The target is a dirigent protein from flowering plants (Mesangiospermae).

Target sequence: MSHLHFYFHDILSGKNPSAIKIISPGGEGIYGFGKTFIFDDALTIGPNASTEVIGRAQGIYTFASQSELALLMTLTFEFTQGKYNGSSISILGRNPFMRDVREMPIVGGTGLFRFARGYALAHTLWFDIKSGDATVEYNVFVQHY

Starting antibody Fv, with heavy (HC) and light (LC) chains each numbered sequentially: VH: QVQLQESGPGLVKPSETLSLTCTVSGFSINGGFWHWVRQAPGKGLEWLGVINFHGSAYYNTPFTSRLTISVDTSKNQFSLKLSSVTAADTAVYYCARQDNAYFGHWGQGTLVTVSS VL: EIVLTQSPDFQSVTPKEKVTITCRASQSVNRYLHWYQQKPDQSPKLLIKHASTLQSGIPSRFSGSGSGTDFTLTINSLEAEDAATYYCQQSYDDPLTFGQGTKLEIK

Co-folded model of the target and the binder:
Amino acid sequence: MSHLHFYFHDILSGKNPSAIKIISPGGEGIYGFGKTFIFDDALTIGPNASTEVIGRAQGIYTFASQSELALLMTLTFEFTQGKYNGSSISILGRNPFMRDVREMPIVGGTGLFRFARGYALAHTLWFDIKSGDATVEYNVFVQHY
Amino acid sequence: QVQLQESGPGLVKPSETLSLTCTVSGFSINGGFWHWVRQAPGKGLEWLGVINFHGSAYYNTPFTSRLTISVDTSKNQFSLKLSSVTAADTAVYYCARQDNAYFGHWGQGTLVTVSS
Amino acid sequence: EIVLTQSPDFQSVTPKEKVTITCRASQSVNRYLHWYQQKPDQSPKLLIKHASTLQSGIPSRFSGSGSGTDFTLTINSLEAEDAATYYCQQSYDDPLTFGQGTKLEIK
């Protein structure tokens, strides 16, 4: 079992957002049921977005709860540096992002993560209510061959 | 169950700073959006602002120059400071938790009177 | 910001009657409109969420309808305990805003 630790940077604001809204049912607010975003987010070794980029998180998240602020996350972590360069981990999971720490399952992987199983713990370091921008610490525990 | 309770002085002199604390129990402050709402005597509800546990806050426009909302995660509390108060700031102050986009949990409210 | 205008501001009502309160938004809020009941000296209590969904524990005599700009709260057979002030609140866009309130008194 391997333990990976990195930081995910979701940027909706500014001239060069890493996430954009692709479905907006009936509203301008960021937190509505059914709102859906596509993202290509940097993964860094440290909490500051200017630290070394070690990979990309790419996928879609959608507000999938009518009663709680919770996302359905569909994404891959693709590693671009280090031992796992060229390998990826796939996640499909529920992310109640207002909770401090959330767990999502690993549903597969490629390269060195072929047949991967395990889980990812998402811990939000900060979240800007106005813009929706966030940095999320990931601890990923992956069982692979 | 989530429970919220406001505390602070009930009387504040004009031009001074109104300061209130909301204590949260039954849920971690690290997992929500936390609001202040007020209601002047005989008047309607007025939204003041919101904060998350990281300290990101957003204030209603009339209050942006006078209002500060802060959070103390070690005490599971969030607080309101409203500077340069006048009699117009006399109100019952509520804290509330945002459940999705509505307020499912409210404190009992605390009356703050601004008087010399 | 989105202004919510309720009608009437005040209504004296008779038990067992049907009561209708309206909320009009200055622009479409889709179904992101919620209703609260506030009894004297109490905090607000959520009644209806997302225009028409009854909150758990709220009597079935309460109902909500509407979408876009025009919303109603209906009390189908008024009880004496329903004497309160009722507020609508929108969550479509920031800042979150409340209507001015509708006070119901028992005649």

All structures and mutation effects described here are computed, and none is measured experimentally.

HC G31L, in CDR-H1, scores below the starting design, which remains the baseline. Neither molecule has a reliably modelled position on the target, so contacts cannot explain the difference.

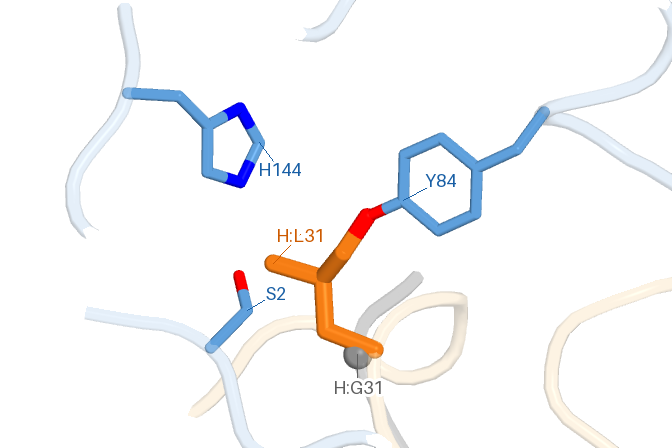
HC G31L near target Ser2, Tyr84 and His144, with the old binder overlaid on the new pose (old side chain gray, new orange, target residues blue). The close-ups each come from a single predicted structure, whose polar contacts are dashed; only those that persist from model to model count as bonds in the text.

HC F53Y, in CDR-H2, is a far better predicted binder and becomes the baseline. The complex now adopts a defined pose, in which HC Tyr53 hydrogen-bonds to target Asp100 and the backbone of target Thr124. The mutation adds only a hydroxyl, which probably anchors the loop through bonds that phenylalanine cannot form.

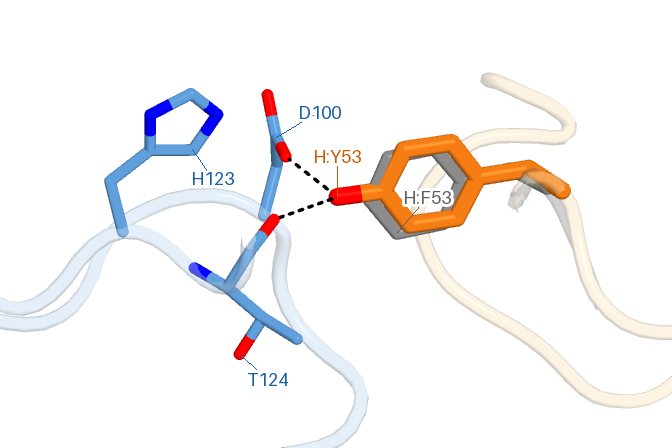
HC F53Y with target Asp100, His123 and Thr124.

With LC L96F, in CDR-L3, predicted binding is much weaker. Neither side chain contacts the target consistently, so the cause may be indirect, such as altered packing between the antibody chains. Leucine stays.

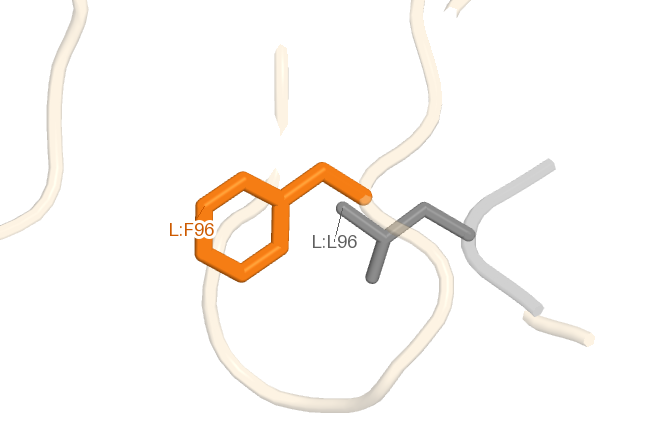
LC L96F, with no target residue close enough to draw.

HC N100H, in CDR-H3, is inferior by the score and is not kept. Both residues rest against target Ser67 and Glu68, while hydrogen bonding moves from the backbone of target Gln66 and Ser67 to that of Ser67 and Glu68. Such similar contacts leave the decline unexplained.

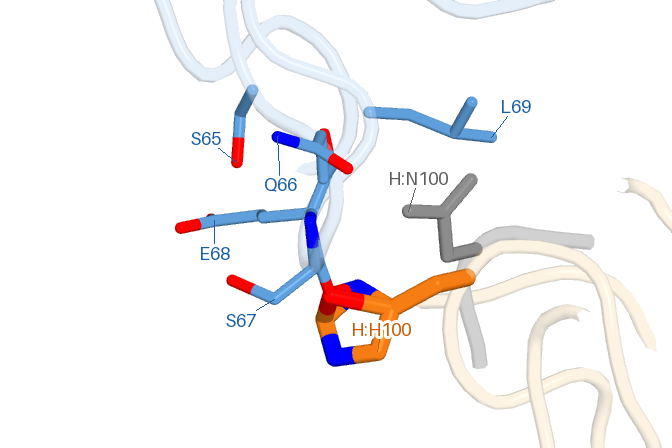
HC N100H beside target Ser65 through Leu69.

The CDR-H2 mutant HC Y58H scores far below the baseline. HC Tyr58 lies against target Lys130, whereas the mutant has no dependable pose. The larger tyrosine ring, which is retained, may better cover the aliphatic stem of the lysine.

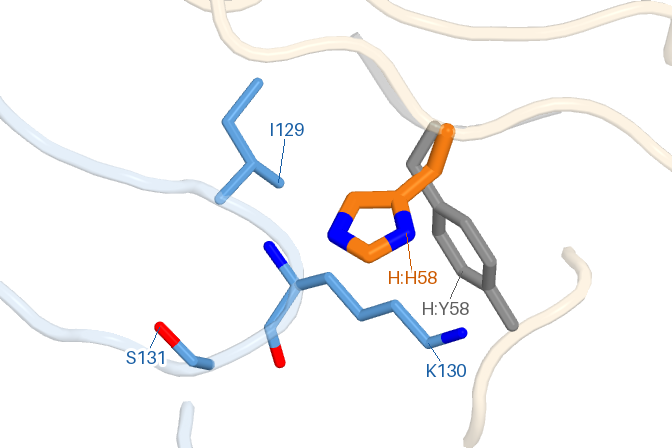
HC Y58H overlaid on the earlier pose, with target Ile129, Lys130 and Ser131.

LC Y92N, in CDR-L3, is far superior by the score and joins HC F53Y in the baseline. The tyrosine lies against target Gly26 and Gly27 and hydrogen-bonds to their backbone. LC Asn92 instead bonds through its own backbone to target Lys35 and the backbone of target Gly29. Elsewhere, LC Tyr32 gains contact with target Lys35, LC His50 meets target Gln66, and LC Asp93 bonds to the backbone of target Glu28. The smaller residue may help by letting the light chain settle more closely.

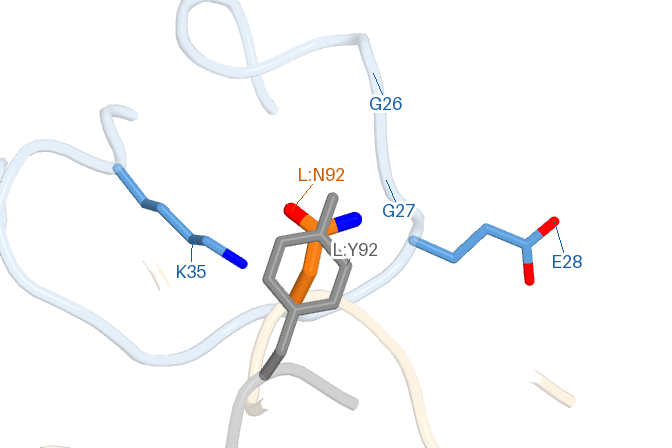
LC Y92N with target Gly26, Gly27, Glu28 and Lys35.

HC Y58E is a poorer predicted binder than this new baseline and is dropped. Glutamate still contacts target Lys130, HC Ser56 gains packing with target Ile129, and LC Asn92 trades its bond to target Lys35 for one to the target Gly27 backbone. A complementary charge apparently does not make up for the tyrosine ring.

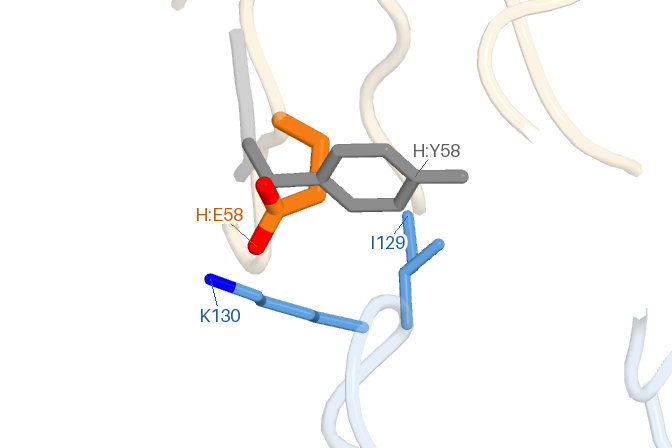
HC Y58E with target Ile129 and Lys130.

The double mutant HC V50F/LC S91Q scores far below the baseline and cannot be placed reliably on the target. In the baseline, HC Val50 of CDR-H2 touches target Ile129, and LC Ser91 of CDR-L3 only grazes target Tyr31 and Lys35. Either larger residue could crowd the interface, but their effects are not separated. Neither is kept.

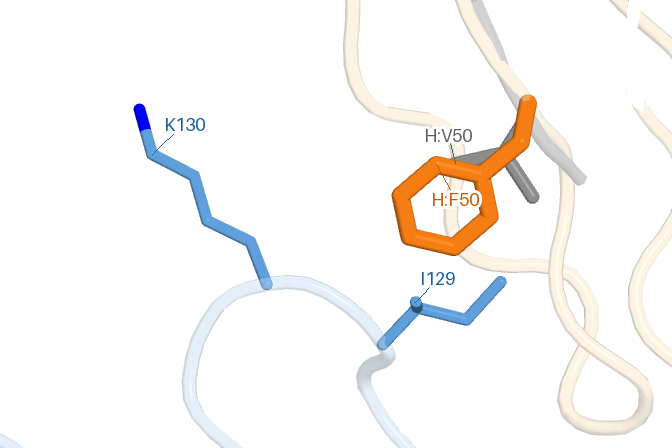
HC V50F overlaid on the earlier pose, with target Ile129 and Lys130.

Predicted binding is much weaker for LC Y32T, in CDR-L1. LC Tyr32 lies against target Gly32 and Lys35 and hydrogen-bonds to the backbone of target Phe33. Threonine, probably too short to reach, makes no persistent contact, and LC Asn92 also loses its bond to target Lys35. Tyrosine stays.

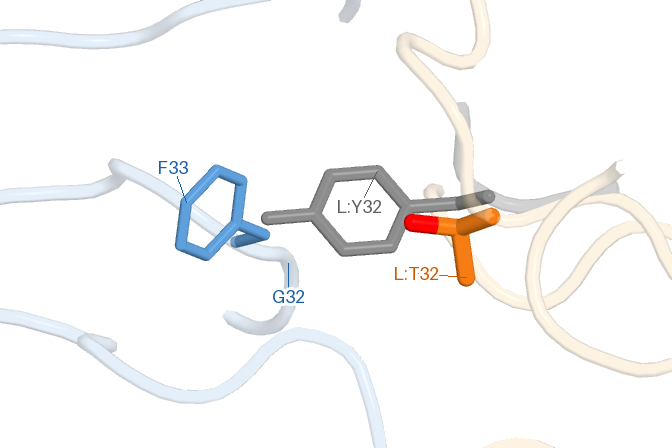
LC Y32T with target Gly32 and Phe33, the old binder overlaid on the new pose.

HC Y102F/LC S91K is far inferior by the score and is discarded. The CDR-H3 residue HC Tyr102 hydrogen-bonds to the backbone of target Gln66 in the baseline, while the mutant's pose is uncertain. The missing hydroxyl, a long cation introduced near target Lys35, or both could be responsible.

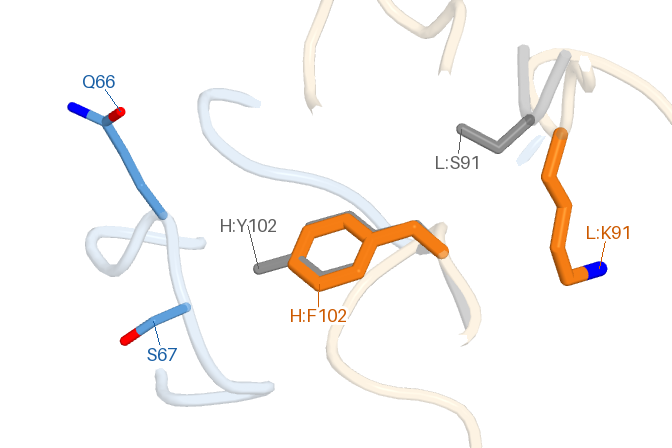
HC Y102F/LC S91K overlaid on the earlier pose, with target Gln66 and Ser67.

HC H54D, in CDR-H2, gives a much poorer predicted binder, so histidine is retained. HC His54 spans target Thr124, Leu125 and Trp126 and hydrogen-bonds to the Leu125 backbone. No clear binding mode emerges with aspartate, which is small, costly to bury and probably unable to replace the ring against this strand.

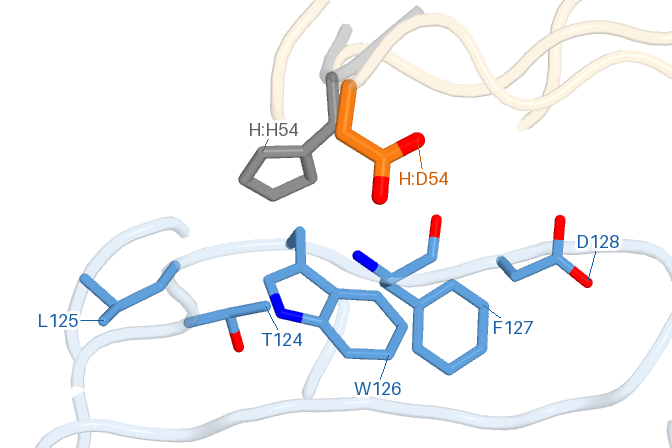
HC H54D overlaid on the earlier pose, with target Thr124 through Asp128.

HC N52Y, in the same loop, scores far below the baseline and is set aside. HC Asn52 bonds to the backbone of target Phe127 and nestles against target Ile129. The mutant has no trustworthy pose, suggesting that a bulky ring does not fit where the compact amide sits.

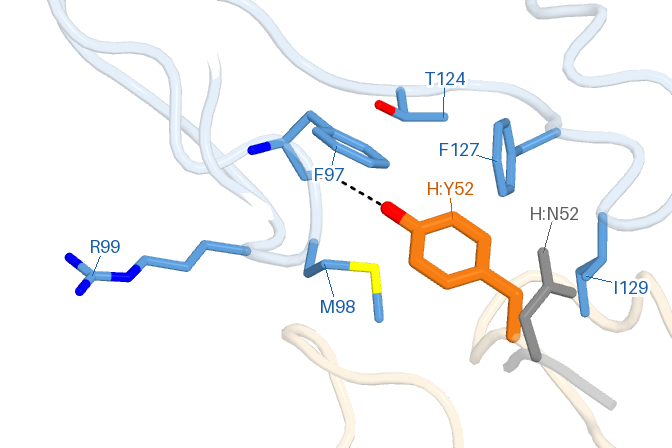
HC N52Y with target Met98, Thr124, Phe127, Ile129 and nearby residues.

HC G31Q scores about level with the baseline, which keeps its glycine. HC Gly31 only brushes target Met98, whereas glutamine reaches target Arg99. This seemingly peripheral contact brings no net benefit.

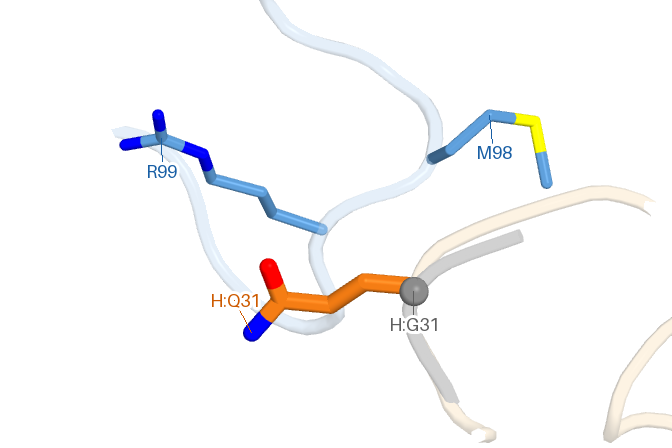
HC G31Q with target Met98 and Arg99.

For LC Y32Q, predicted binding is weaker, and the baseline stands. Glutamine reduces the tyrosine's packing and hydrogen bonding to a glancing contact with target Phe33. HC Asn100 and HC Tyr102 lose contacts with target Gln66, and LC Asn92 loses its backbone bond to target Gly29. Together with LC Y32T, this suggests that the ring also helps to position other loops.

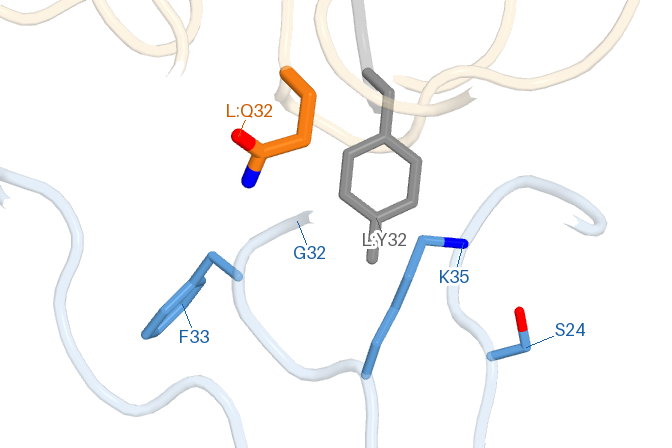
LC Y32Q with target Ser24, Gly32, Phe33 and Lys35.

LC H50R, in CDR-L2, is far inferior by the score and is not adopted. Histidine contacts target Gln66, whereas arginine meets target Ser67 in a shifted pose. HC Asn100 gains a bond to the target Leu69 backbone, and LC Asn30 and Arg31 reach target Phe33 and Gln66, respectively. However, HC Phe33 leaves target Tyr31 and Leu69, and HC His54 leaves target Thr124. The longer, charged side chain may impose a less favorable orientation.

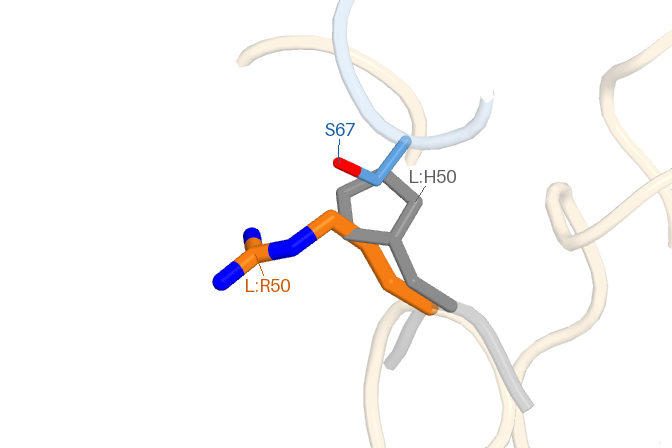
LC H50R with target Ser67, the old binder overlaid on the new pose.

HC N100D/A101Y, in CDR-H3, scores above the baseline and replaces it. Beforehand, HC Asn100 bonds to the backbone of target Ser65 and Glu68, and HC Ala101 scarcely reaches target Tyr31 and Gly32. In the mutant, HC Asp100 rests against target Ser67 and Glu68 and bonds to the target Leu69 backbone. HC Tyr101 packs against target Gly32, Ser67 and Leu69 and bonds to the Gly32 backbone. The pose shifts: LC His50 gains target Ser67, HC Phe33 loses target Tyr31 and Leu69, and HC Tyr102 loses its bond to target Gln66. Bridging the two target loops may outweigh these losses, although neither mutation can be credited alone.

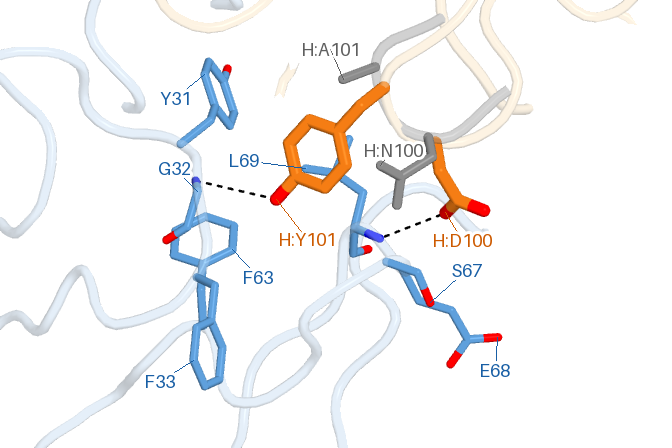
HC N100D/A101Y with target residues including Gly32, Ser67, Glu68 and Leu69, the old binder overlaid on the new pose.

The highest-ranked design carries HC F53Y/N100D/A101Y and LC Y92N. It is a far better predicted binder than the start, and its interface is modelled with confidence.

Final sequence: VH: QVQLQESGPGLVKPSETLSLTCTVSGFSINGGFWHWVRQAPGKGLEWLGVINYHGSAYYNTPFTSRLTISVDTSKNQFSLKLSSVTAADTAVYYCARQDDYYFGHWGQGTLVTVSS VL: EIVLTQSPDFQSVTPKEKVTITCRASQSVNRYLHWYQQKPDQSPKLLIKHASTLQSGIPSRFSGSGSGTDFTLTINSLEAEDAATYYCQQSNDDPLTFGQGTKLEIK

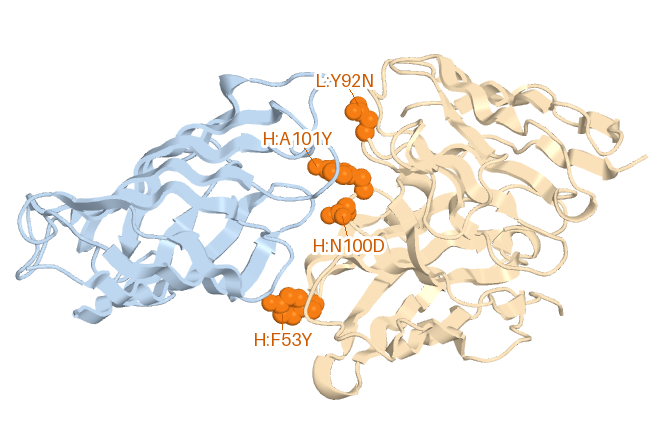
The whole final complex, with the target pale blue, the binder pale orange and side chains that differ from the start as orange spheres.

Against this target, the predictions favor aromatic packing combined with hydrogen bonds to exposed backbone. CDR-H2 follows the target from Thr124 to Lys130, preferring a compact amide at HC Asn52, a hydroxyl-bearing ring at HC Tyr53 facing target Asp100, histidine at HC 54 and tyrosine at HC 58. HC Phe33 and Val50 supply hydrophobic contact with target Ile129, and HC Ser56 bonds to target Asp128. The target loops around Gly32 and Ser67 are best served by the HC Asp100/Tyr101 pair and LC Tyr32, while the glycine-rich stretch at target Gly26 favors asparagine over tyrosine at LC 92.

The predictions disfavor added bulk at HC 52 and LC 96, arginine at LC 50, and smaller replacements for the rings at HC 54, HC 58 and LC 32. Enlarging HC 50 or LC 91 and removing the HC Tyr102 hydroxyl also look unfavorable, though these are tested only in pairs. Neither side chain tried at HC 31 improves on glycine.